# Substitutions in a nanobody against Tim10

The target was mitochondrial import inner membrane translocase subunit Tim10: MDPLRAQQLAAELEVEMMADMYNRMTSACHRKCVPPHYKEAELSKGESVCLDRCVSKYLDIHERMGKKLTELSMQDEELMKRAQQSSGPV

The starting nanobody, numbered sequentially along its chain, was: EVKLVESGGGLVQPGGSLRLSCAASGGYSFGTTMGWYRQTPGKQRDLVADITSPGNINYGDSVKGRFTISRDNTKNTVYLQMNSLKPEDTAVYYCARIYYFRVGPFVVTFEYWGQGTQVTVSS

Backbone model:
């Protein structure tokens, strides 16, 4: 695969993954904050505050979980290097 | 395509201050974490600070209390205010924009990096 096509495919994949996350987030926050049947055309003040908080928490958890899992992988690699060094001749 | 443009590096005396800026163009900032990393020759890049899209901040231990990260999502820009600079802060500082994508128990990352800006702290 030529490098330009690979670059384009990676960019398209990222956008699709962001869209999927957006759709999952909006579905989850809609279920939590908005009743299953509407009596009004507009969101109430309480529904709007709930949605803002839900979206912020969802994004924060998603990003912090990704970072934390990456950090744990790096710590495991570092621990393996230290174990190899400490196994030197006694 | 996402491009990151860093500015604000330079030479400063110990105890001085610098403010780094990183403007991202292209792509979306939604759900992405932005941050600053630094690297000295022969060492790995170390986290300086990062900030989530809704504003949650994490600092490396050696810079807590001296550095402040902030983010303006309307400008797609992240800032690093560096105060009380020490010779040990001398490094190339890289801006990064990272999107974490979870696949079962694993995380795949989409990472974009700036070209780096030199910060030198010496008398």
């Amino acid at each position: 695969m030529d490098p330009l096509r690979a670059q384009q495919l990676a960019a398209e994949l990222e956008v699709e993954m962001m869209a999927d996350m957006y759709n999952r987030m909006t579905s989850a926050c809609h279920r939590k904050c908005v009743p299953p049947h509407y009596k009004e055309a507009e969101l109430s003040k309480g529904e709007s505050v709930c949605l803002d908080r839900c979206v912020s928490k969802y994004l924060d958890i998603h990003e912090r979980m990704g970072k934390k899992l990456t950090e744990l992988s790096m710590q495991d690699e570092e621990l393996m290097k230290r174990a190899q060094q400490s196994s030197g001749p006694v | 395509e996402v491009k990151l443009v860093e500015s604000g590096g330079g030479l400063v005396q110990p105890g001085g201050s610098l403010r780094l800026s990183c403007a991202a163009s292209g792509g979306y900032s939604f759900g992405t974490t932005m941050g600053w990393y630094r690297q000295t020759p022969g060492k790995q890049r170390d986290l300086v600070a990062d900030i989530t899209s809704p504003g949650n901040i994490n600092y490396g231990d050696s810079v807590k209390g001296r550095f402040t990260i902030s983010r303006d999502n309307t400008k797609n820009t992240v800032y690093l205010q560096m105060n009380s600079l020490k010779p040990e802060d001398t490094a190339v500082y890289y801006c990064a924009r990272i999107y974490y994508f979870r696949v079962g128990p694993f995380v795949v990352t989409f990472e974009y990096w700036g070209q780096g800006t030199q910060v030198t702290v010496s008398s």

Every structure and binding outcome here came from computation rather than measurement.

## Proline 54 to glycine

For proline 54 to glycine, the predicted binding verdict was unfavorable. In the starting design, which served as the template, this CDR2 proline rested against the target's Ser56, Leu59 and Asp60. The variant could not be placed reliably, perhaps because glycine gave up both the ring's contact surface and its rigidity.

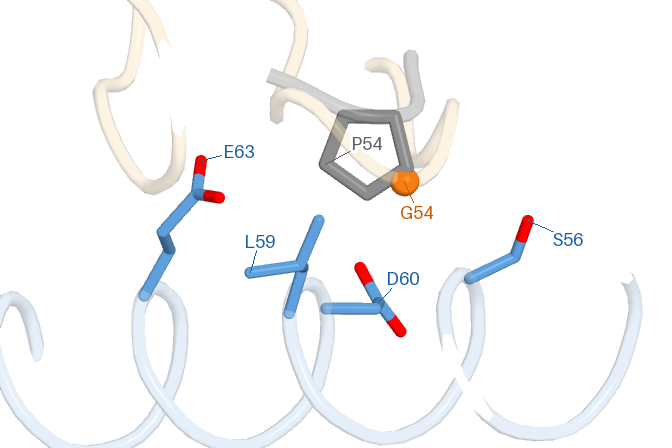
Proline 54 (gray) to glycine (orange), with target Ser56, Leu59, Asp60 and Glu63 in blue. Here and below, any dashes link polar atoms that lie close in one sampled model; the text follows the consensus of the predictions, so the two can differ.

## Aspartate 50 to glycine

Introducing aspartate 50 to glycine gave much looser predicted binding. Asp50 in CDR2 had formed a salt bridge with target Lys67. No dependable pose emerged, but glycine cannot supply that charge pairing.

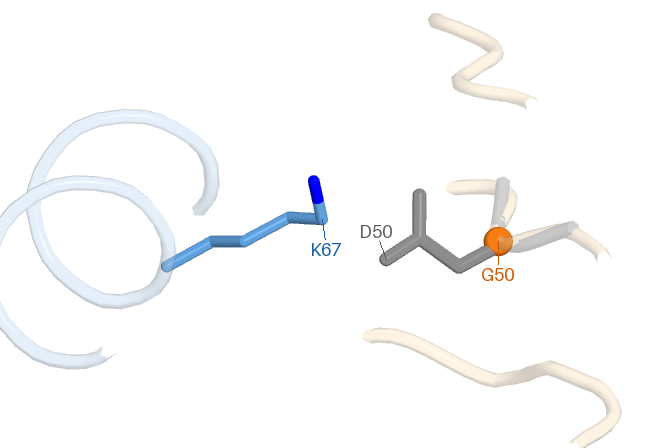
Aspartate 50 to glycine, overlaid on the template's pose, with target Lys67.

## Aspartate 50 to phenylalanine

Aspartate 50 to phenylalanine was expected to weaken the complex greatly. The binder's placement was again uncertain. A large ring fared as poorly as no side chain, suggesting that target Lys67 needed a charged partner more than filled space.

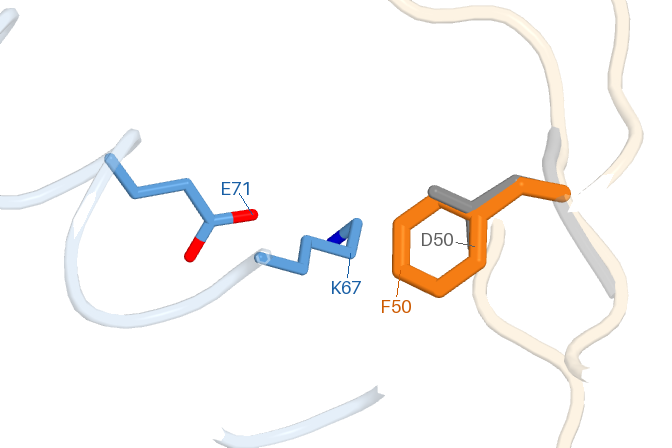
Aspartate 50 to phenylalanine, overlaid on the template's pose, with target Lys67 and Glu71.

## Aspartate 50 to glutamine

Checked in silico, aspartate 50 to glutamine looked like a downgrade, without a trustworthy pose. Glutamine can hydrogen-bond to lysine, which might explain the milder penalty, but a neutral amide cannot form a salt bridge.

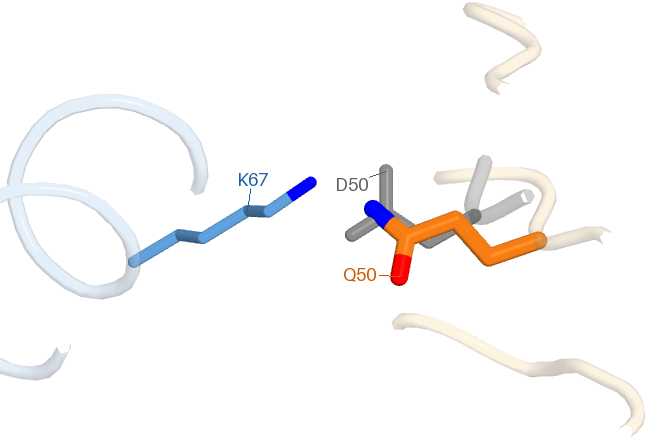
Aspartate 50 to glutamine, with target Lys67.

## Threonine 52 to arginine

In this binder, threonine 52 to arginine severely impaired modelled binding. Thr52 in CDR2 had hydrogen-bonded to target Asp60 and leaned on Glu63. Those acids might seem to invite arginine, yet no reliable complex resulted. The long cation may have been crowded, or repelled by target Arg64 and Lys67.

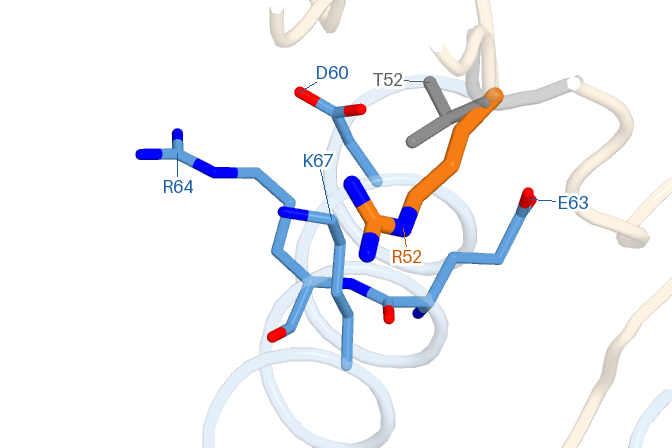
Threonine 52 to arginine, overlaid on the template's pose, with target Asp60, Glu63, Arg64 and Lys67.

## Tyrosine 100 to aspartate

The computed verdict on tyrosine 100 to aspartate was unfavorable. This CDR3 tyrosine had covered target Gly66, Lys67 and Thr70, while its backbone hydrogen-bonded to His62. Glycine leaves a flat patch on a helix that suits an aromatic ring. Aspartate probably could not cover it, though the variant's pose was unresolved.

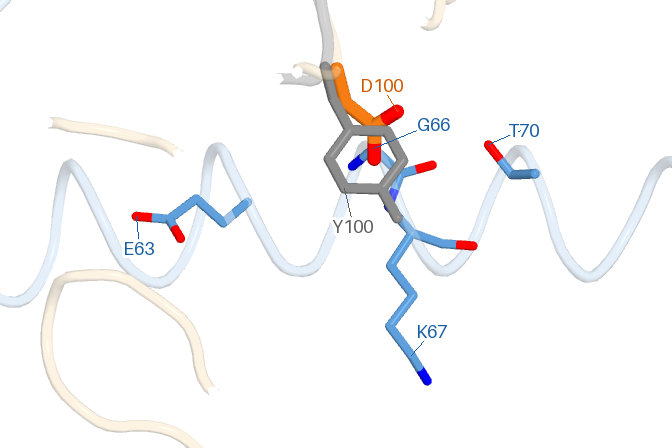
Tyrosine 100 to aspartate, overlaid on the template's pose, with target Glu63, Gly66, Lys67 and Thr70.

## Glycine 31 to tyrosine

With glycine 31 to tyrosine, predicted binding held about steady. Gly31 in CDR1 had only grazed target Met21, Leu59 and Glu63. The tyrosine reached target Tyr22, and CDR2 gained contacts with target Arg64, but the binder's Phe30 lost its hold on Met21, Tyr22 and Met25. Gains and losses apparently cancelled, and the template kept glycine.

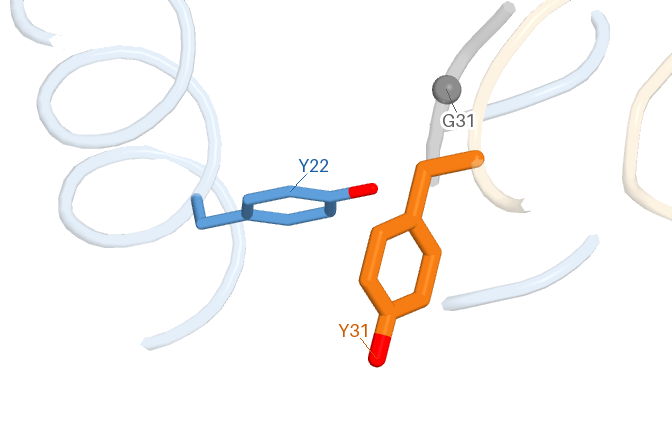
Glycine 31 to tyrosine, with the template overlaid on the new pose beside target Tyr22.

## Proline 54 to lysine

Proline 54 to lysine was expected to weaken the complex. Lysine could in principle pair with target Asp60, but no convincing pose supported that. A flexible, charged chain seemed a poor replacement for the compact ring.

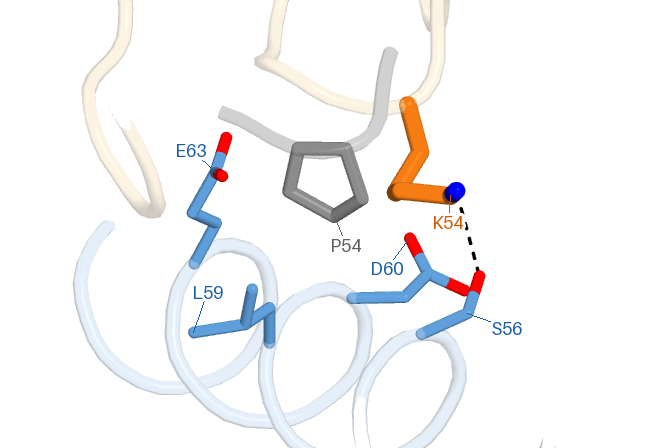
Proline 54 to lysine, with target Ser56, Leu59, Asp60 and Glu63.

## Proline 54 to isoleucine

In silico, proline 54 to isoleucine also looked like a downgrade, with uncertain placement. Hydrophobicity near target Leu59 was apparently not enough. All three replacements pointed toward a need for proline's particular shape or backbone restraint.

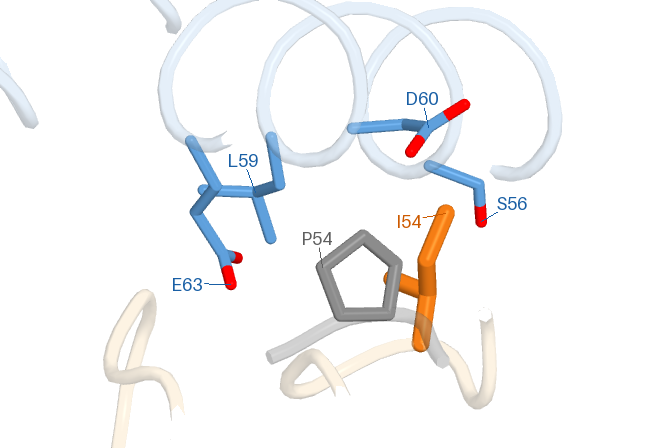
Proline 54 to isoleucine, with target Ser56, Leu59, Asp60 and Glu63.

## Serine 53 to glutamate

Once introduced, serine 53 to glutamate had essentially no effect on predicted binding. Ser53 in CDR2 had hydrogen-bonded to target Glu63 through both backbone and side chain. Glutamate kept the backbone bond but brought like charges together, while binder Arg102 picked up target Leu69. The backbone bond may have been the more important one. The starting design remained the template.

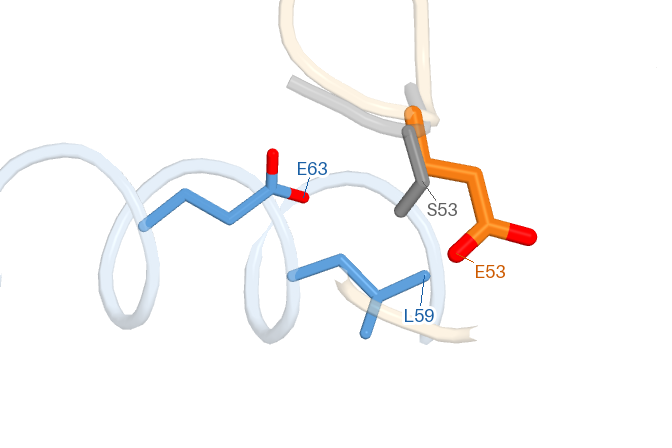
Serine 53 to glutamate, with target Leu59 and Glu63.

## Arginine 102 to valine

For arginine 102 to valine, the predicted verdict was favorable. Arg102 in CDR3 had made no consistent target contact, whereas valine settled against target Leu69, a plausible hydrophobic match. The binder's Phe30 and Phe101 also reached target Met18, and its Asn56 hydrogen-bonded to target Arg64. Binder Arg97 lost its salt bridge to target Glu14, and Tyr99 its contact with Met21, but this variant became the template.

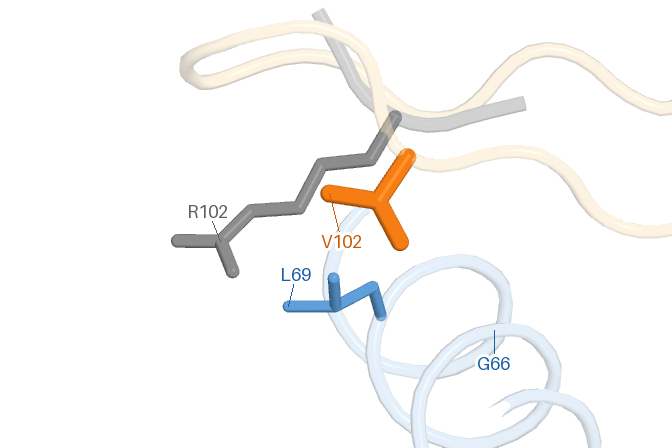
Arginine 102 to valine, with target Gly66 and Leu69.

## Aspartate 50 to glutamine, alongside Val102

Introducing aspartate 50 to glutamine into the new template gave far looser predicted binding and no credible pose. The gain in CDR3 had evidently not made the salt bridge to target Lys67 dispensable, so Asp50 stayed.

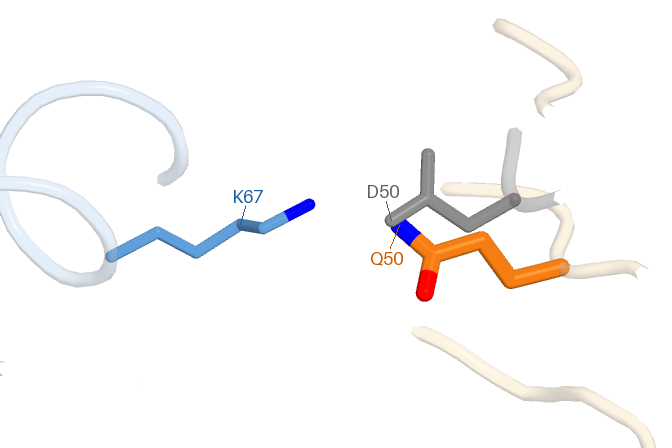
Aspartate 50 to glutamine, with target Lys67.

## Tyrosine 28 to valine

Tyrosine 28 to valine was expected to strengthen the complex. Both side chains at this CDR1 position lay against target Met18. With valine, the binder's Arg97 and Tyr99 regained target Glu14 and Met21, respectively, although its Phe101 left Met18 and its Tyr112 stopped packing against Glu14. The smaller residue may have let the loops seat better, and it joined Val102 in the template.

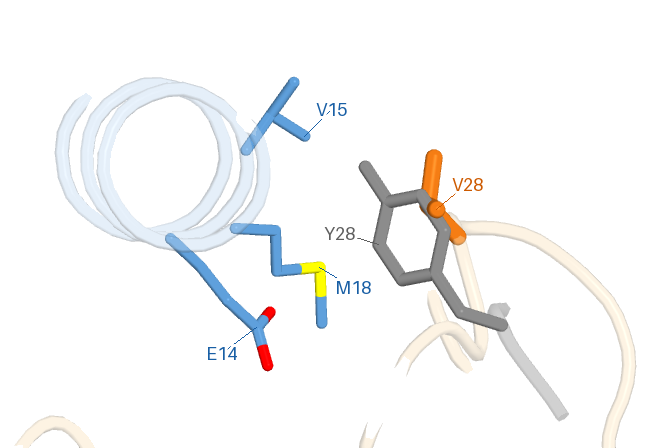
Tyrosine 28 to valine, with target Glu14, Val15 and Met18.

## Glycine 31 to leucine

Checked computationally, glycine 31 to leucine looked like a major downgrade and was dropped. Glycine had just brushed target Met21, Leu59 and Glu63, and the variant had no reliable pose. Bulk alone could not explain this, since the starting design had tolerated tyrosine. Leucine's branching or the changed template may have mattered.

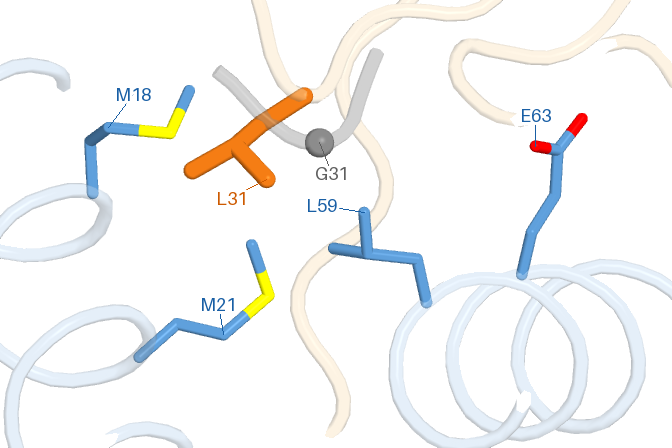
Glycine 31 to leucine, with target Met18, Met21, Leu59 and Glu63.

## Proline 105 to tryptophan

Placed in this binder, proline 105 to tryptophan impaired modelled binding. Pro105 in CDR3 had no lasting target contact, and tryptophan only skimmed target Leu69. Meanwhile, the binder's Asp50, Thr52 and Asn56 lost interactions with target Arg64. The proline, which was retained, may have helped indirectly by shaping its loop.

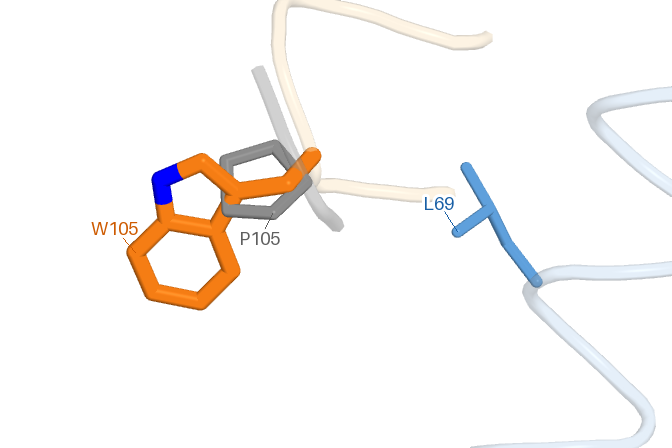
Proline 105 to tryptophan, with target Leu69.

## Tyrosine 100 to glutamine

The predicted verdict on tyrosine 100 to glutamine was strongly unfavorable. Glutamine still touched target Gly66 and hydrogen-bonded to the Lys67 backbone, but lost the backbone bond to His62 and the packing against Glu63 and Lys67. New contacts from binder Tyr99 and Phe101, accompanied by losses elsewhere, did not compensate. The broad ring again seemed important, and the template kept it.

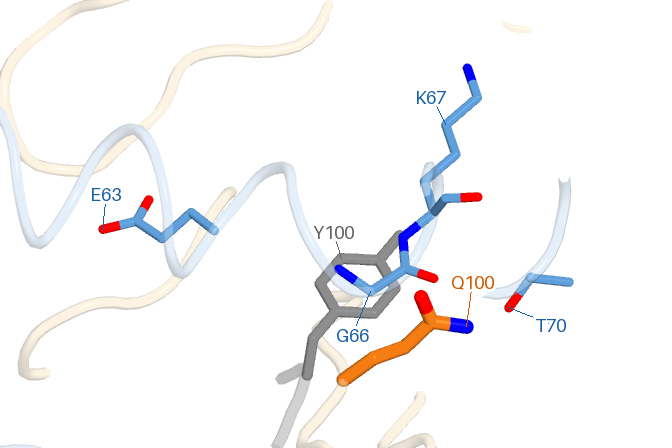
Tyrosine 100 to glutamine, with target Glu63, Gly66, Lys67 and Thr70.

## Phenylalanine 101 to histidine

Introducing phenylalanine 101 to histidine gave tighter predicted binding. Phe101 in CDR3 had simply rested on target Met17. Histidine kept that contact, hydrogen-bonded to the Met17 backbone and reached target Asp20, while binder Tyr99 gained contact with target His62. A polar ring probably suited this boundary between greasy and charged surface, and it was carried forward.

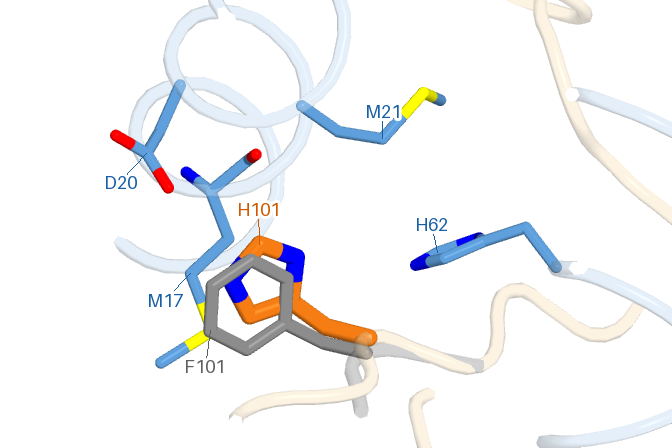
Phenylalanine 101 to histidine, with target Met17, Asp20, Met21 and His62.

## The final design and what Tim10 wants

The best design combined Val28, His101 and Val102, and ranked far above the start, with a confidently predicted interface: EVKLVESGGGLVQPGGSLRLSCAASGGVSFGTTMGWYRQTPGKQRDLVADITSPGNINYGDSVKGRFTISRDNTKNTVYLQMNSLKPEDTAVYYCARIYYHVVGPFVVTFEYWGQGTQVTVSS

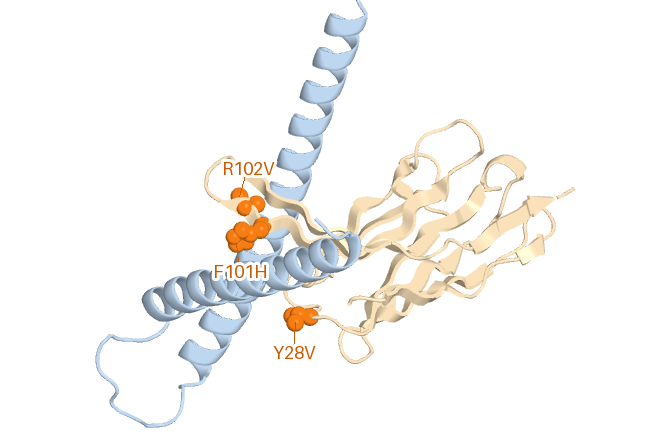
The final complex, with the target pale blue, the binder pale orange and the substituted side chains as orange spheres.

Against the target's helical stretch from Ser56 to Lys67, the predictions favored an acid at binder position 50 for Arg64 and Lys67, a small hydrogen-bonding residue at 52 for Asp60, and proline at 54. Binder Thr33 and Ser53 hydrogen-bonded to target Glu63, though position 53 tolerated glutamate.

On the target's methionine-rich helix, they favored a compact hydrophobe at binder position 28 and a polar ring at 101. The binder's Phe30, Tyr99 and Phe110 supplied packing there, and Arg97 and Tyr112 held target Glu14, although none of these was varied. Elsewhere in CDR3, they favored tyrosine at 100 over target Gly66 and a small hydrophobe at 102 against target Leu69.

They argued against neutralizing the binder's Asp50, replacing Pro54, trading Tyr100 for a smaller polar residue, or placing arginine at 52, leucine at 31 or tryptophan at 105.